Changes to a minibinder against Chamaesiphon dihydrofolate reductase

The starting design is a helical minibinder of 65 residues: SEIIEIVRKKIEDMDLEEAEEMYELLEKKLKNKNLPPSVREALMIIKILIAAKINQIESGDERER

Its target is dihydrofolate reductase from Chamaesiphon: MVQKILIAAIDKDGGIGKDGYMPWHYPADLKLFMNLTMGHTIVMGRKTFDGMFDREKAPLKGRQNIVVTSQAEEYRSKFAPEHSPSHLNFTTDINCGDIELEADAKIFYCGGANLYQQVIQRLDLDIIYLSRLDESYDCDTFFPQNPQSSDVEFEPYIPPYLTQSFSDKMSGSKPFTFQIYTPKPLIIY

Modelled complex:
């Protein structure tokens, strides 16, 4: 069965980016991202792909890269001749229903902000991996906010069918908290 | 690193019991306050990867219900 996973890193204010890039460097978080996603499928929005490709960081090696865009045909014509469909593909469908996947595939939705919003609103997620940074980085792009959150602290929007099942701190010179959210247990009365 | 990549591949094949046992072992090793910083970081990353595996297994079980 295909697992649909959201993976994100957010700063203290819920920021995910500034000027089309991540304005921080957390090597341990990057190692977690790479090791969690290696050998699987990653999905990103068009603006995230454009920014990463311009900096020679996309497509990510060792993974199937999928870009969700209304311009999928134009992008396919521009980029796919140099890449196989198993490495880089383009779709209009956030479910990736038009892309051949293995029966037990893991699909990691990696942002940006518009993709996170659509995925949270439209998909049934199996897991959220969330890295919480302890500092603010003056971002201009943000993870979806819990509508019930206060103006004092940012709370990410976690779909109500998910609950926190893991939280631990990566200590060191650049500390952050890594959290896992999974489906609530079935309650039988 | 190459060690983390080797362990990642081993983690992919773990069942729930194996993953839970390895998680507890890593918790015990991390209580050693004298670990070199690079070793501590590697063990913490591996522990989190195992926690992720445990949650992937349990999430799959919940979805089949």
């Amino acid at each position: 069965m295909v697992q649909k996973i959201l993976i994100a890193a957010i700063d203290k204010d819920g920021g995910i980016g500034k000027d089309g890039y991540m304005p921080w460097h957390y090597p341990a978080d990057l190692k977690l991202f790479m090791n969690l996603t290696m050998g699987h499928t990653i999905v990103m929005g068009r603006k995230t792909f454009d920014g990463m490709f311009d900096r020679e960081k996309a497509p990510l090696k060792g993974r199937q890269n999928i870009v969700v865009t209304s311009q999928a045909e134009e992008y396919r014509s521009k980029f796919a001749p140099e890449h196989s469909p198993s490495h880089l593909n383009f779709t209009t469908d956030i479910n990736c229903g038009d892309i051949e996947l293995e029966a037990d595939a893991k699909i990691f939705y990696c942002g940006g902000a518009n993709l996170y919003q659509q995925v949270i609103q439209r998909l049934d997620l199996d897991i959220i991996y969330l890295s919480r940074l302890d500092e603010s980085y003056d971002c201009d792009t943000f993870f979806p906010q819990n509508p019930q959150s206060s103006d004092v602290e940012f709370e990410p929007y976690i779909p109500p069918y998910l609950t926190q099942s893991f939280s631990d701190k990566m200590s060191g010179s650049k500390p952050f908290t890594f959290q896992i959210y999974t489906p609530k247990p079935l309650i039988i009365y | 690193s190459e060690i983390i990549e080797i362990v990642r591949k081993k983690i992919e094949d773990m069942d729930l019991e194996e993953a839970e046992e390895m998680y507890e072992l890593l918790e015990k090793k991390l209580k050693n306050k004298n670990l070199p910083p690079s070793v501590r970081e590697a063990l913490m990353i591996i522990k989190i990867l195992i926690a992720a595996k445990i949650n992937q297994i349990e999430s799959g079980d919940e979805r089949e219900r």

All structures and shifts in binding described here are computed, and none has been checked by measurement.

The binder lays its third helix across a target helix and the neighbouring strands. Binder I45, I48, L49 and A51 meet a largely nonpolar patch that includes target L32, L36, F166, M170 and F178. Farther along, binder N55, Q56, S59 and R63 make polar contacts, while R8 and Y23 reach in from the first and second helices. Every change is to the binder, and each candidate is built on and compared with the baseline, the best design so far.

1. Q: Does L49K/R63M make the binder stick better? L49 rests on target L32, N35 and L36, and R63 forms a salt bridge with target D126. A: No, predicted binding is far worse, and no reliable pose emerges. Lysine probably brings a charge into a greasy site, while methionine cannot keep the salt bridge.

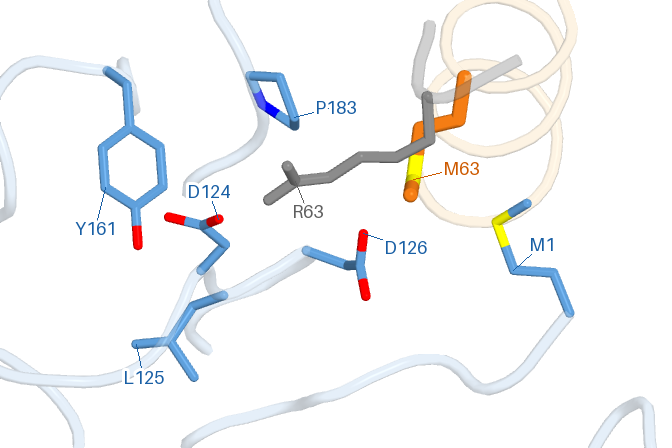
R63M laid onto the earlier pose near target L125 and D126, with the old side chain gray, the new one orange and target residues blue. Throughout, dashed lines are the polar contacts of just the one model drawn; a bond that most other predictions lack is treated as absent in the text.

2. Q: How does L49F/R63N affect affinity? It replaces the same leucine beside target L32 and arginine beside target D126. A: Predicted affinity falls steeply. The binder shifts, F49 touches target N35 and L36 but not L32, and N63 has no lasting partner. The ring may fit poorly, though the lost charge could also contribute.

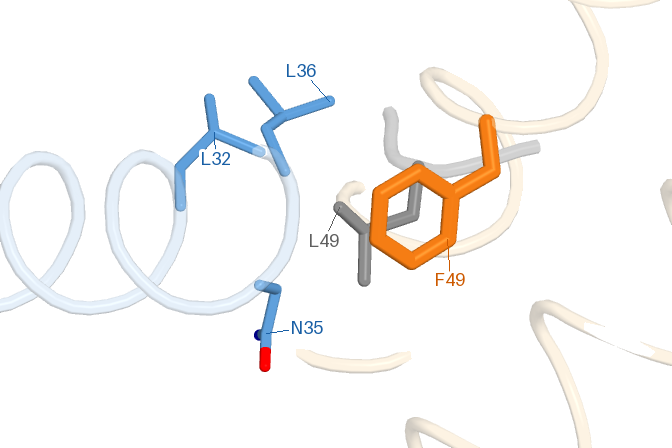
L49F beside target L32, N35 and L36.

3. Q: Would R8A/I48M/A51K improve, impair or maintain binding? R8 hydrogen-bonds to target N35, I48 nestles among target L32, F166, M170 and F178, and A51 lies against target F166. A: It is predicted to impair binding severely, leaving no dependable pose. A long, charged lysine where alanine meets an aromatic ring is a plausible cause, but it is not tested alone.

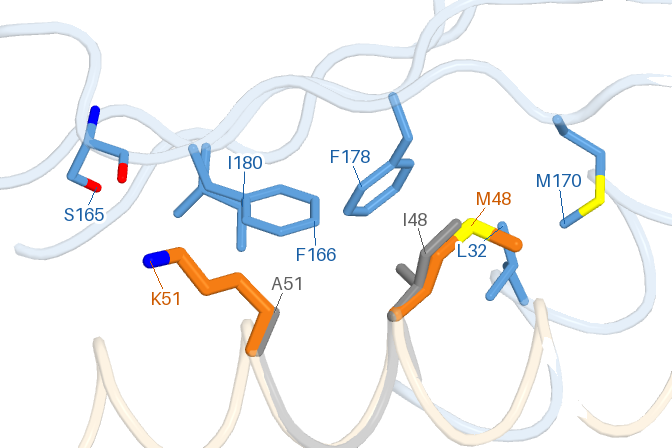
I48M and A51K laid onto the earlier pose near target L32, F166 and F178.

4. Q: Would I regret ordering L49W/S59L? L49 contacts target L32, N35 and L36, and S59 hydrogen-bonds to the backbone of target D126. A: Probably, as modelled binding is much worse. W49 touches only target N35, L59 leans on target D126 and P183, and binder Q56 loses its hold on target Q3 and I127. The larger side chains may keep the helix from seating.

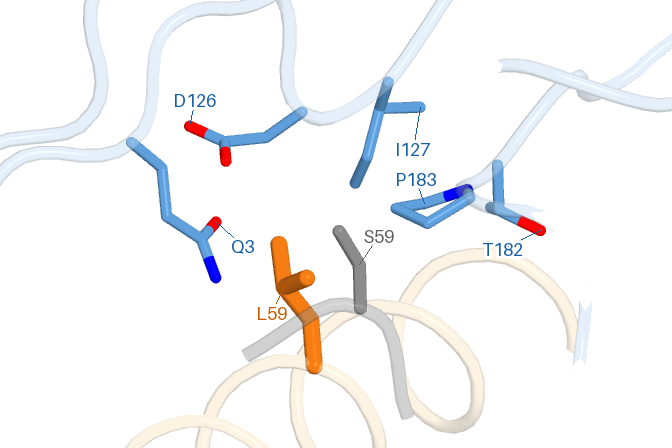
S59L among target D126, I127 and P183.

5. Q: Does I4Q/E12S/N55R tighten binding? I4 and E12, in the first helix, only graze the target, while N55 hydrogen-bonds to target S165 and rests on I180 and T182. A: No, binding is predicted to be far weaker. The binder adopts a different pose, with Q4 on target I187, S12 bonded to target D168 and R55 without a stable contact. Arginine may not fit the original site.

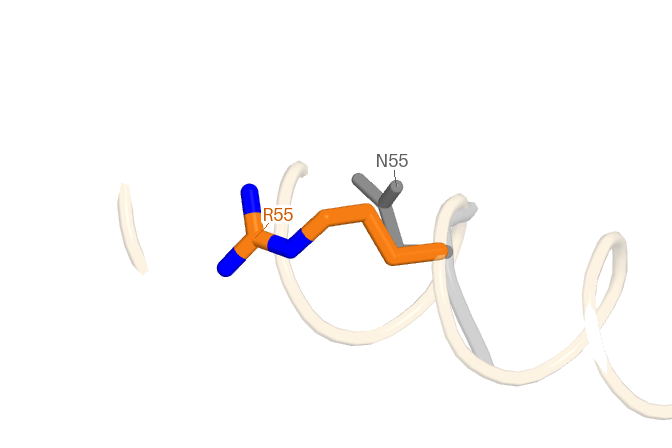
N55R, with the old binder laid onto the new pose and no target residue near enough to draw.

6. Q: What does E62R/R65Q do to affinity? E62, late in the third helix, brushes target P183 through L186, and the terminal R65 brushes target L186. A: Predicted affinity increases, and this candidate becomes the baseline. R62 hydrogen-bonds to target T182 and the backbone of P183, Q65 has no lasting contact, and binder Q56 gives up its hydrogen bond to target K106. Arginine can donate bonds that glutamate cannot, which may explain the gain, though the changes are not separated.

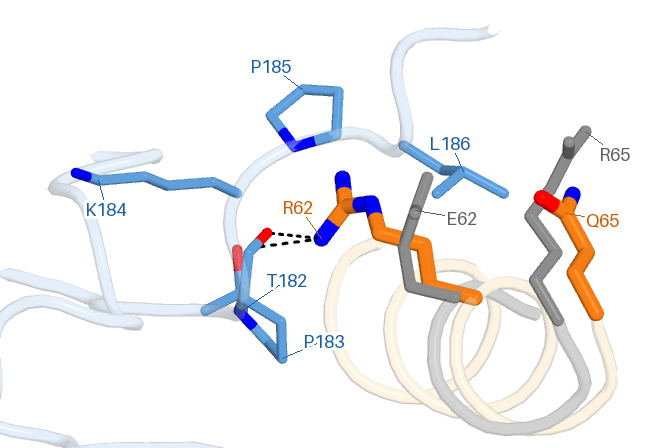
E62R and R65Q near target T182, P183 and L186.

7. Q: Is I45K/A51F/N55T likely to help, hurt or preserve binding? I45 sits on target A28, K31 and L32, A51 on target F166, and N55 bonds to target S165. A: It is predicted to hurt badly, with no trustworthy pose. Lysine may be repelled by target K31, and phenylalanine may crowd target F166.

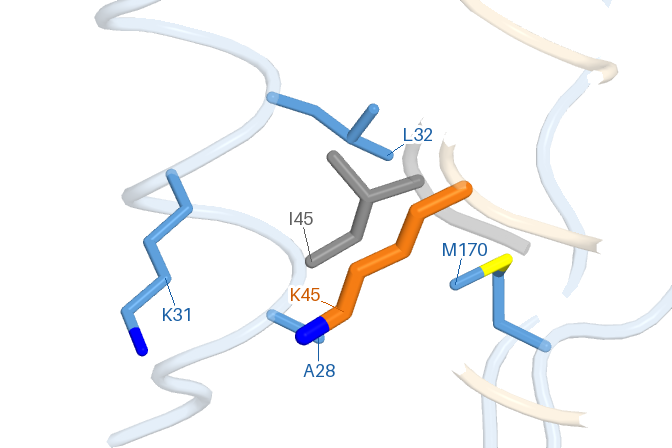
I45K beside target A28, K31 and L32.

8. Q: Is E5R/I48G an order I would regret? E5 skims target N35, while I48 fits against target L32, F166 and F178. A: Probably, since computed binding drops sharply and the pose is uncertain. Glycine likely leaves a hole in the nonpolar core of the interface and loosens the helix.

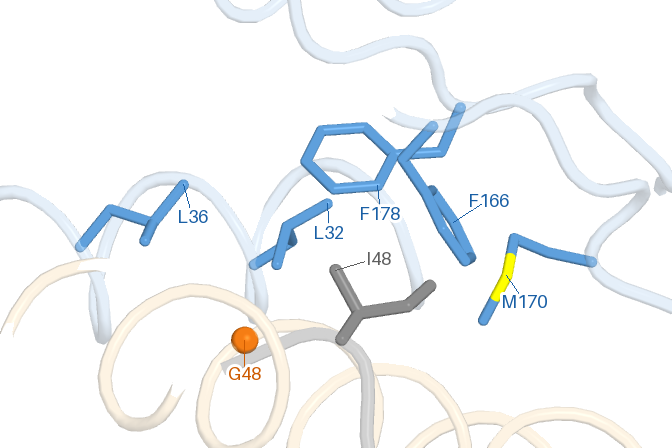
I48G among target L32, F166 and F178.

9. Q: Does M44I/I48M/N55M give a better grip? M44 touches target M170, I48 fills the site by target L32 and F178, and N55 bonds to target S165. A: No, predicted binding stays roughly where it was, so the baseline stands. I44 keeps target M170, M48 trades target F166 for D168, K169 and M170, and M55 lies on target S165, I180 and T182. Nonpolar packing seems an adequate substitute here. Tolerance of M48 also points suspicion toward A51K in candidate 3.

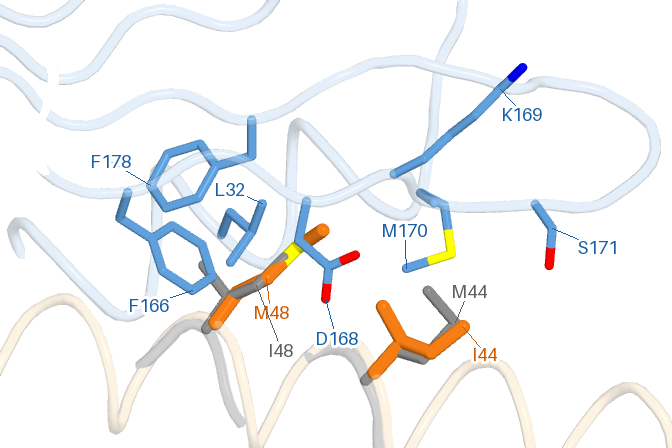
I48M and M44I near target L32, M170 and F178.

10. Q: What is the effect of I48K/Q56L on affinity? I48 contacts target L32, F166 and F178, and Q56 hydrogen-bonds to target Q3 and Y129. A: Predicted affinity decreases greatly, and no convincing pose is found. Burying lysine is probably costly, and leucine cannot make glutamine's side-chain hydrogen bonds.

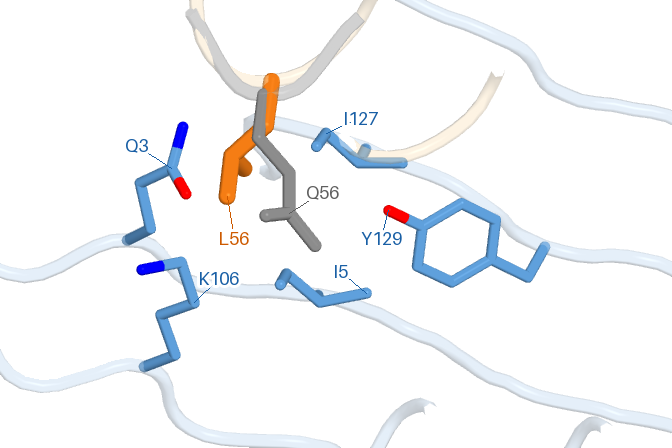
Q56L laid onto the earlier pose near target Q3, K106 and Y129.

11. Q: Should K47R/I48G/R63K strengthen, weaken or maintain binding? K47 pairs with target D168, I48 sits in the nonpolar patch, and R63 pairs with target D126. A: It is expected to weaken binding greatly, and the binder has no reliable placement. Both swaps of basic residues preserve charge, so glycine, shared with candidate 8, is the likeliest cause.

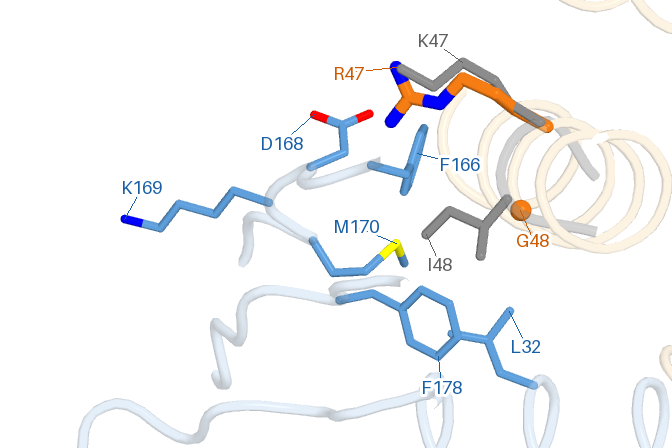
I48G and K47R laid onto the earlier pose near target L32, F166 and D168.

12. Q: Would I be sorry to order M44E/S59V/R63K? M44 touches target M170, S59 meets target D126 and I127, and R63 contacts target M1 and D126. A: No, predicted binding improves, and this becomes the baseline. E44 keeps target M170 and hydrogen-bonds to the side chain and backbone of target S171. V59 fits against target D126, I127 and T182, and K63 retains the salt bridge while bonding to the backbone of target V2. Binder R62 loses its bond to target T182, but binder E27 no longer sits near the like-charged target D168. Better packing and new polar contacts may share the credit.

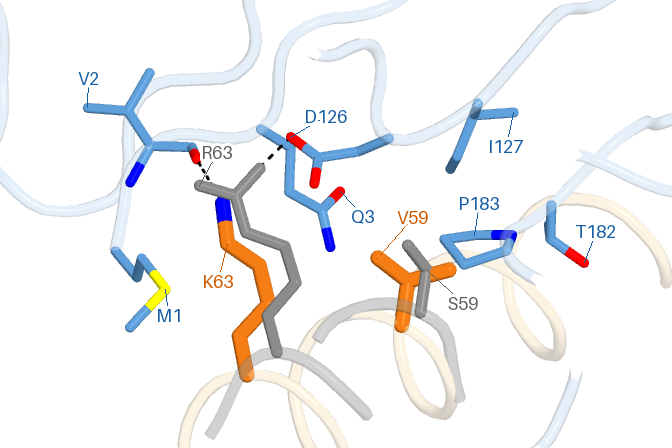
S59V and R63K near target V2, D126, I127 and T182.

13. Q: Does R8A/L49M/G60K make the binder hold on better? R8 contacts target N35 and M38, L49 contacts target L32, N35 and L36, and G60 grazes target Q3. A: No, modelled binding is about the same, and the changes are not kept. A8 and M49 touch only target N35, while salt bridges join K60 to target D104 and binder E12 to target K106. These may offset the lost contacts, or those contacts may matter little.

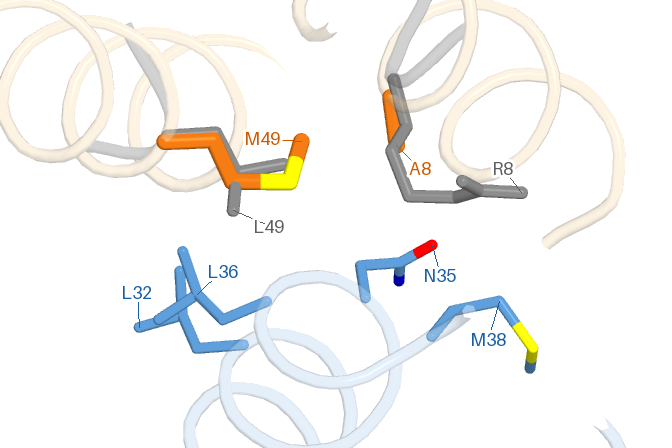
L49M and R8A beside target L32, N35, L36 and M38.

14. Q: How does affinity respond to R8Y/R62Q/K63L? R8 bonds to target N35, R62 to the backbone of target P183, and K63 to target V2 and D126. A: Predicted affinity falls a long way. The binder shifts, and none of the new side chains finds a lasting partner. Since R8A was tolerated, losing the polar anchors at the helix end is a plausible cause, though tyrosine's bulk may also matter.

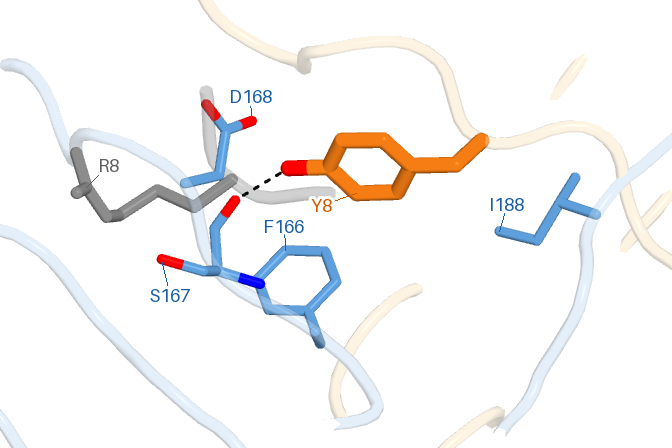
R8Y, with the old binder laid onto the new pose, near target F166, S167 and D168.

15. Q: Will E5R/L49M raise, lower or maintain binding? E5 only brushes target N35, and L49 lies on target L32, N35 and L36. A: It is predicted to maintain binding, and the baseline is unchanged. R5 remains peripheral, M49 again touches only target N35, and binder E27 is back near target D168. Lost contacts alone therefore do not explain the earlier results at position 49; flexible, neutral methionine probably avoids the penalties of a ring or a charge.

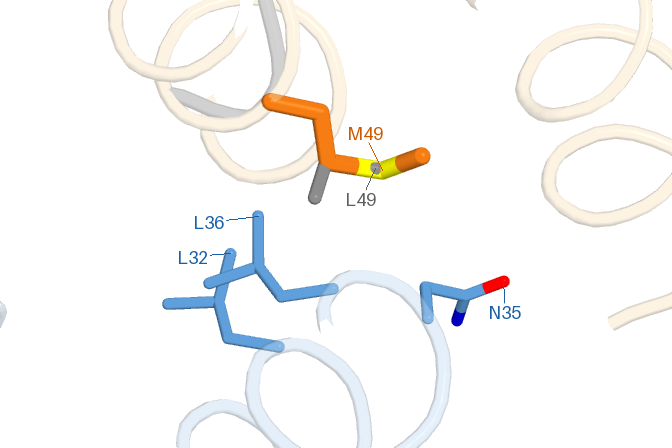
L49M beside target L32, N35 and L36.

16. Q: Would ordering K47A/L49K/R62A be a mistake for binding? K47 pairs with target D168, L49 sits by target L32 and L36, and R62 bonds to target P183. A: Probably, because predicted binding is far poorer, with no credible pose. As in candidate 1, lysine likely suits this site badly, and the alanines remove polar links as well.

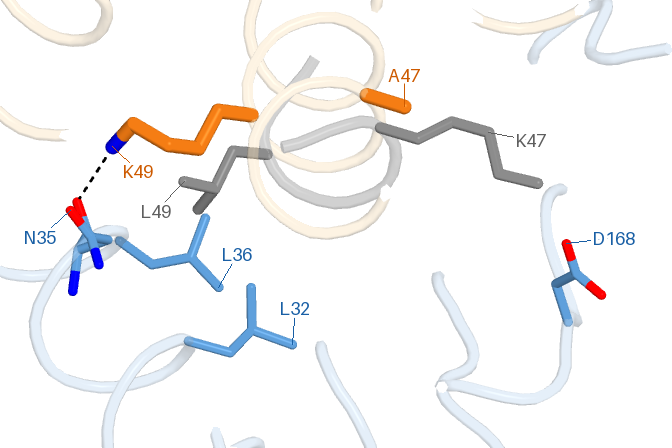
L49K and K47A laid onto the earlier pose near target L32, L36 and D168.

17. Q: Does Y23R/I45F/N55S make the binder stick better? Y23 rests on target F166, I45 on target A28, K31, L32 and M170, and N55 bonds to target S165. A: No, computed binding holds roughly level, and the changes are not adopted. R23 has no stable contact, F45 trades target A28 for N35, and S55 only skims the strands. Binder E41 gains contact with target S171 and G172, and binder A52 bonds to target Y129. Position 45 seems to have room for a ring, and the gains may balance the losses.

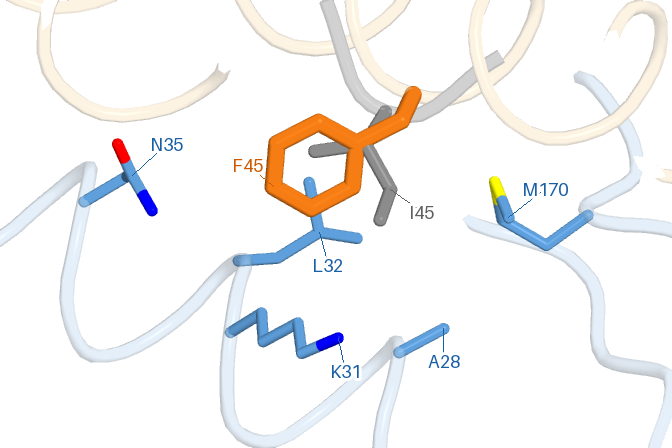
I45F among target K31, L32, N35 and M170.

The best design is candidate 12, which carries M44E/S59V/E62R/R63K/R65Q. It has a confidently modelled interface and is predicted to bind far better than the start: SEIIEIVRKKIEDMDLEEAEEMYELLEKKLKNKNLPPSVREALEIIKILIAAKINQIEVGDRKEQ

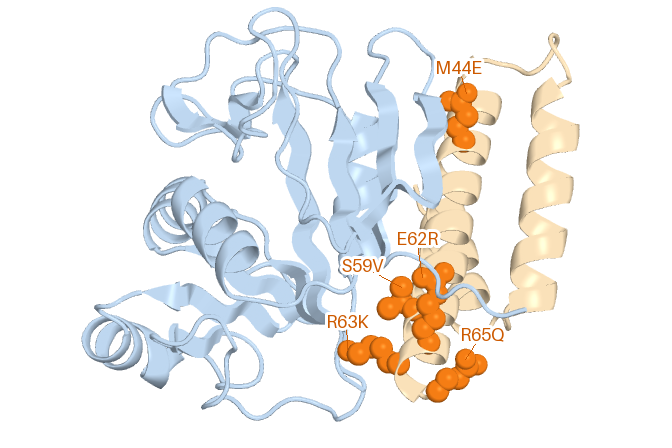
The final complex, with the target pale blue, the binder pale orange and the side chains changed from the start as orange spheres.

The predictions favor a nonpolar centre on the binder's third helix, facing target L32, L36, F166 and F178. Position 48 suits isoleucine or methionine, 49 leucine or methionine, and 45 isoleucine or phenylalanine, while 51 is safest as alanine. They argue against lysine at any of these positions, glycine at 48 and aromatic rings at 49 or 51, although each was tried alongside other changes.

Around that centre, the predictions favor binder E44 bonding to target S171, compact V59 against target I127, R62 reaching the backbone of target P183, and a positive charge at 63 for target D126. Binder K47 and Q56 are worth keeping for their polar links to target D168 and Y129, though neither was tested alone. Binder positions 8, 23 and 55 appear to tolerate some substitutions, without a predicted gain.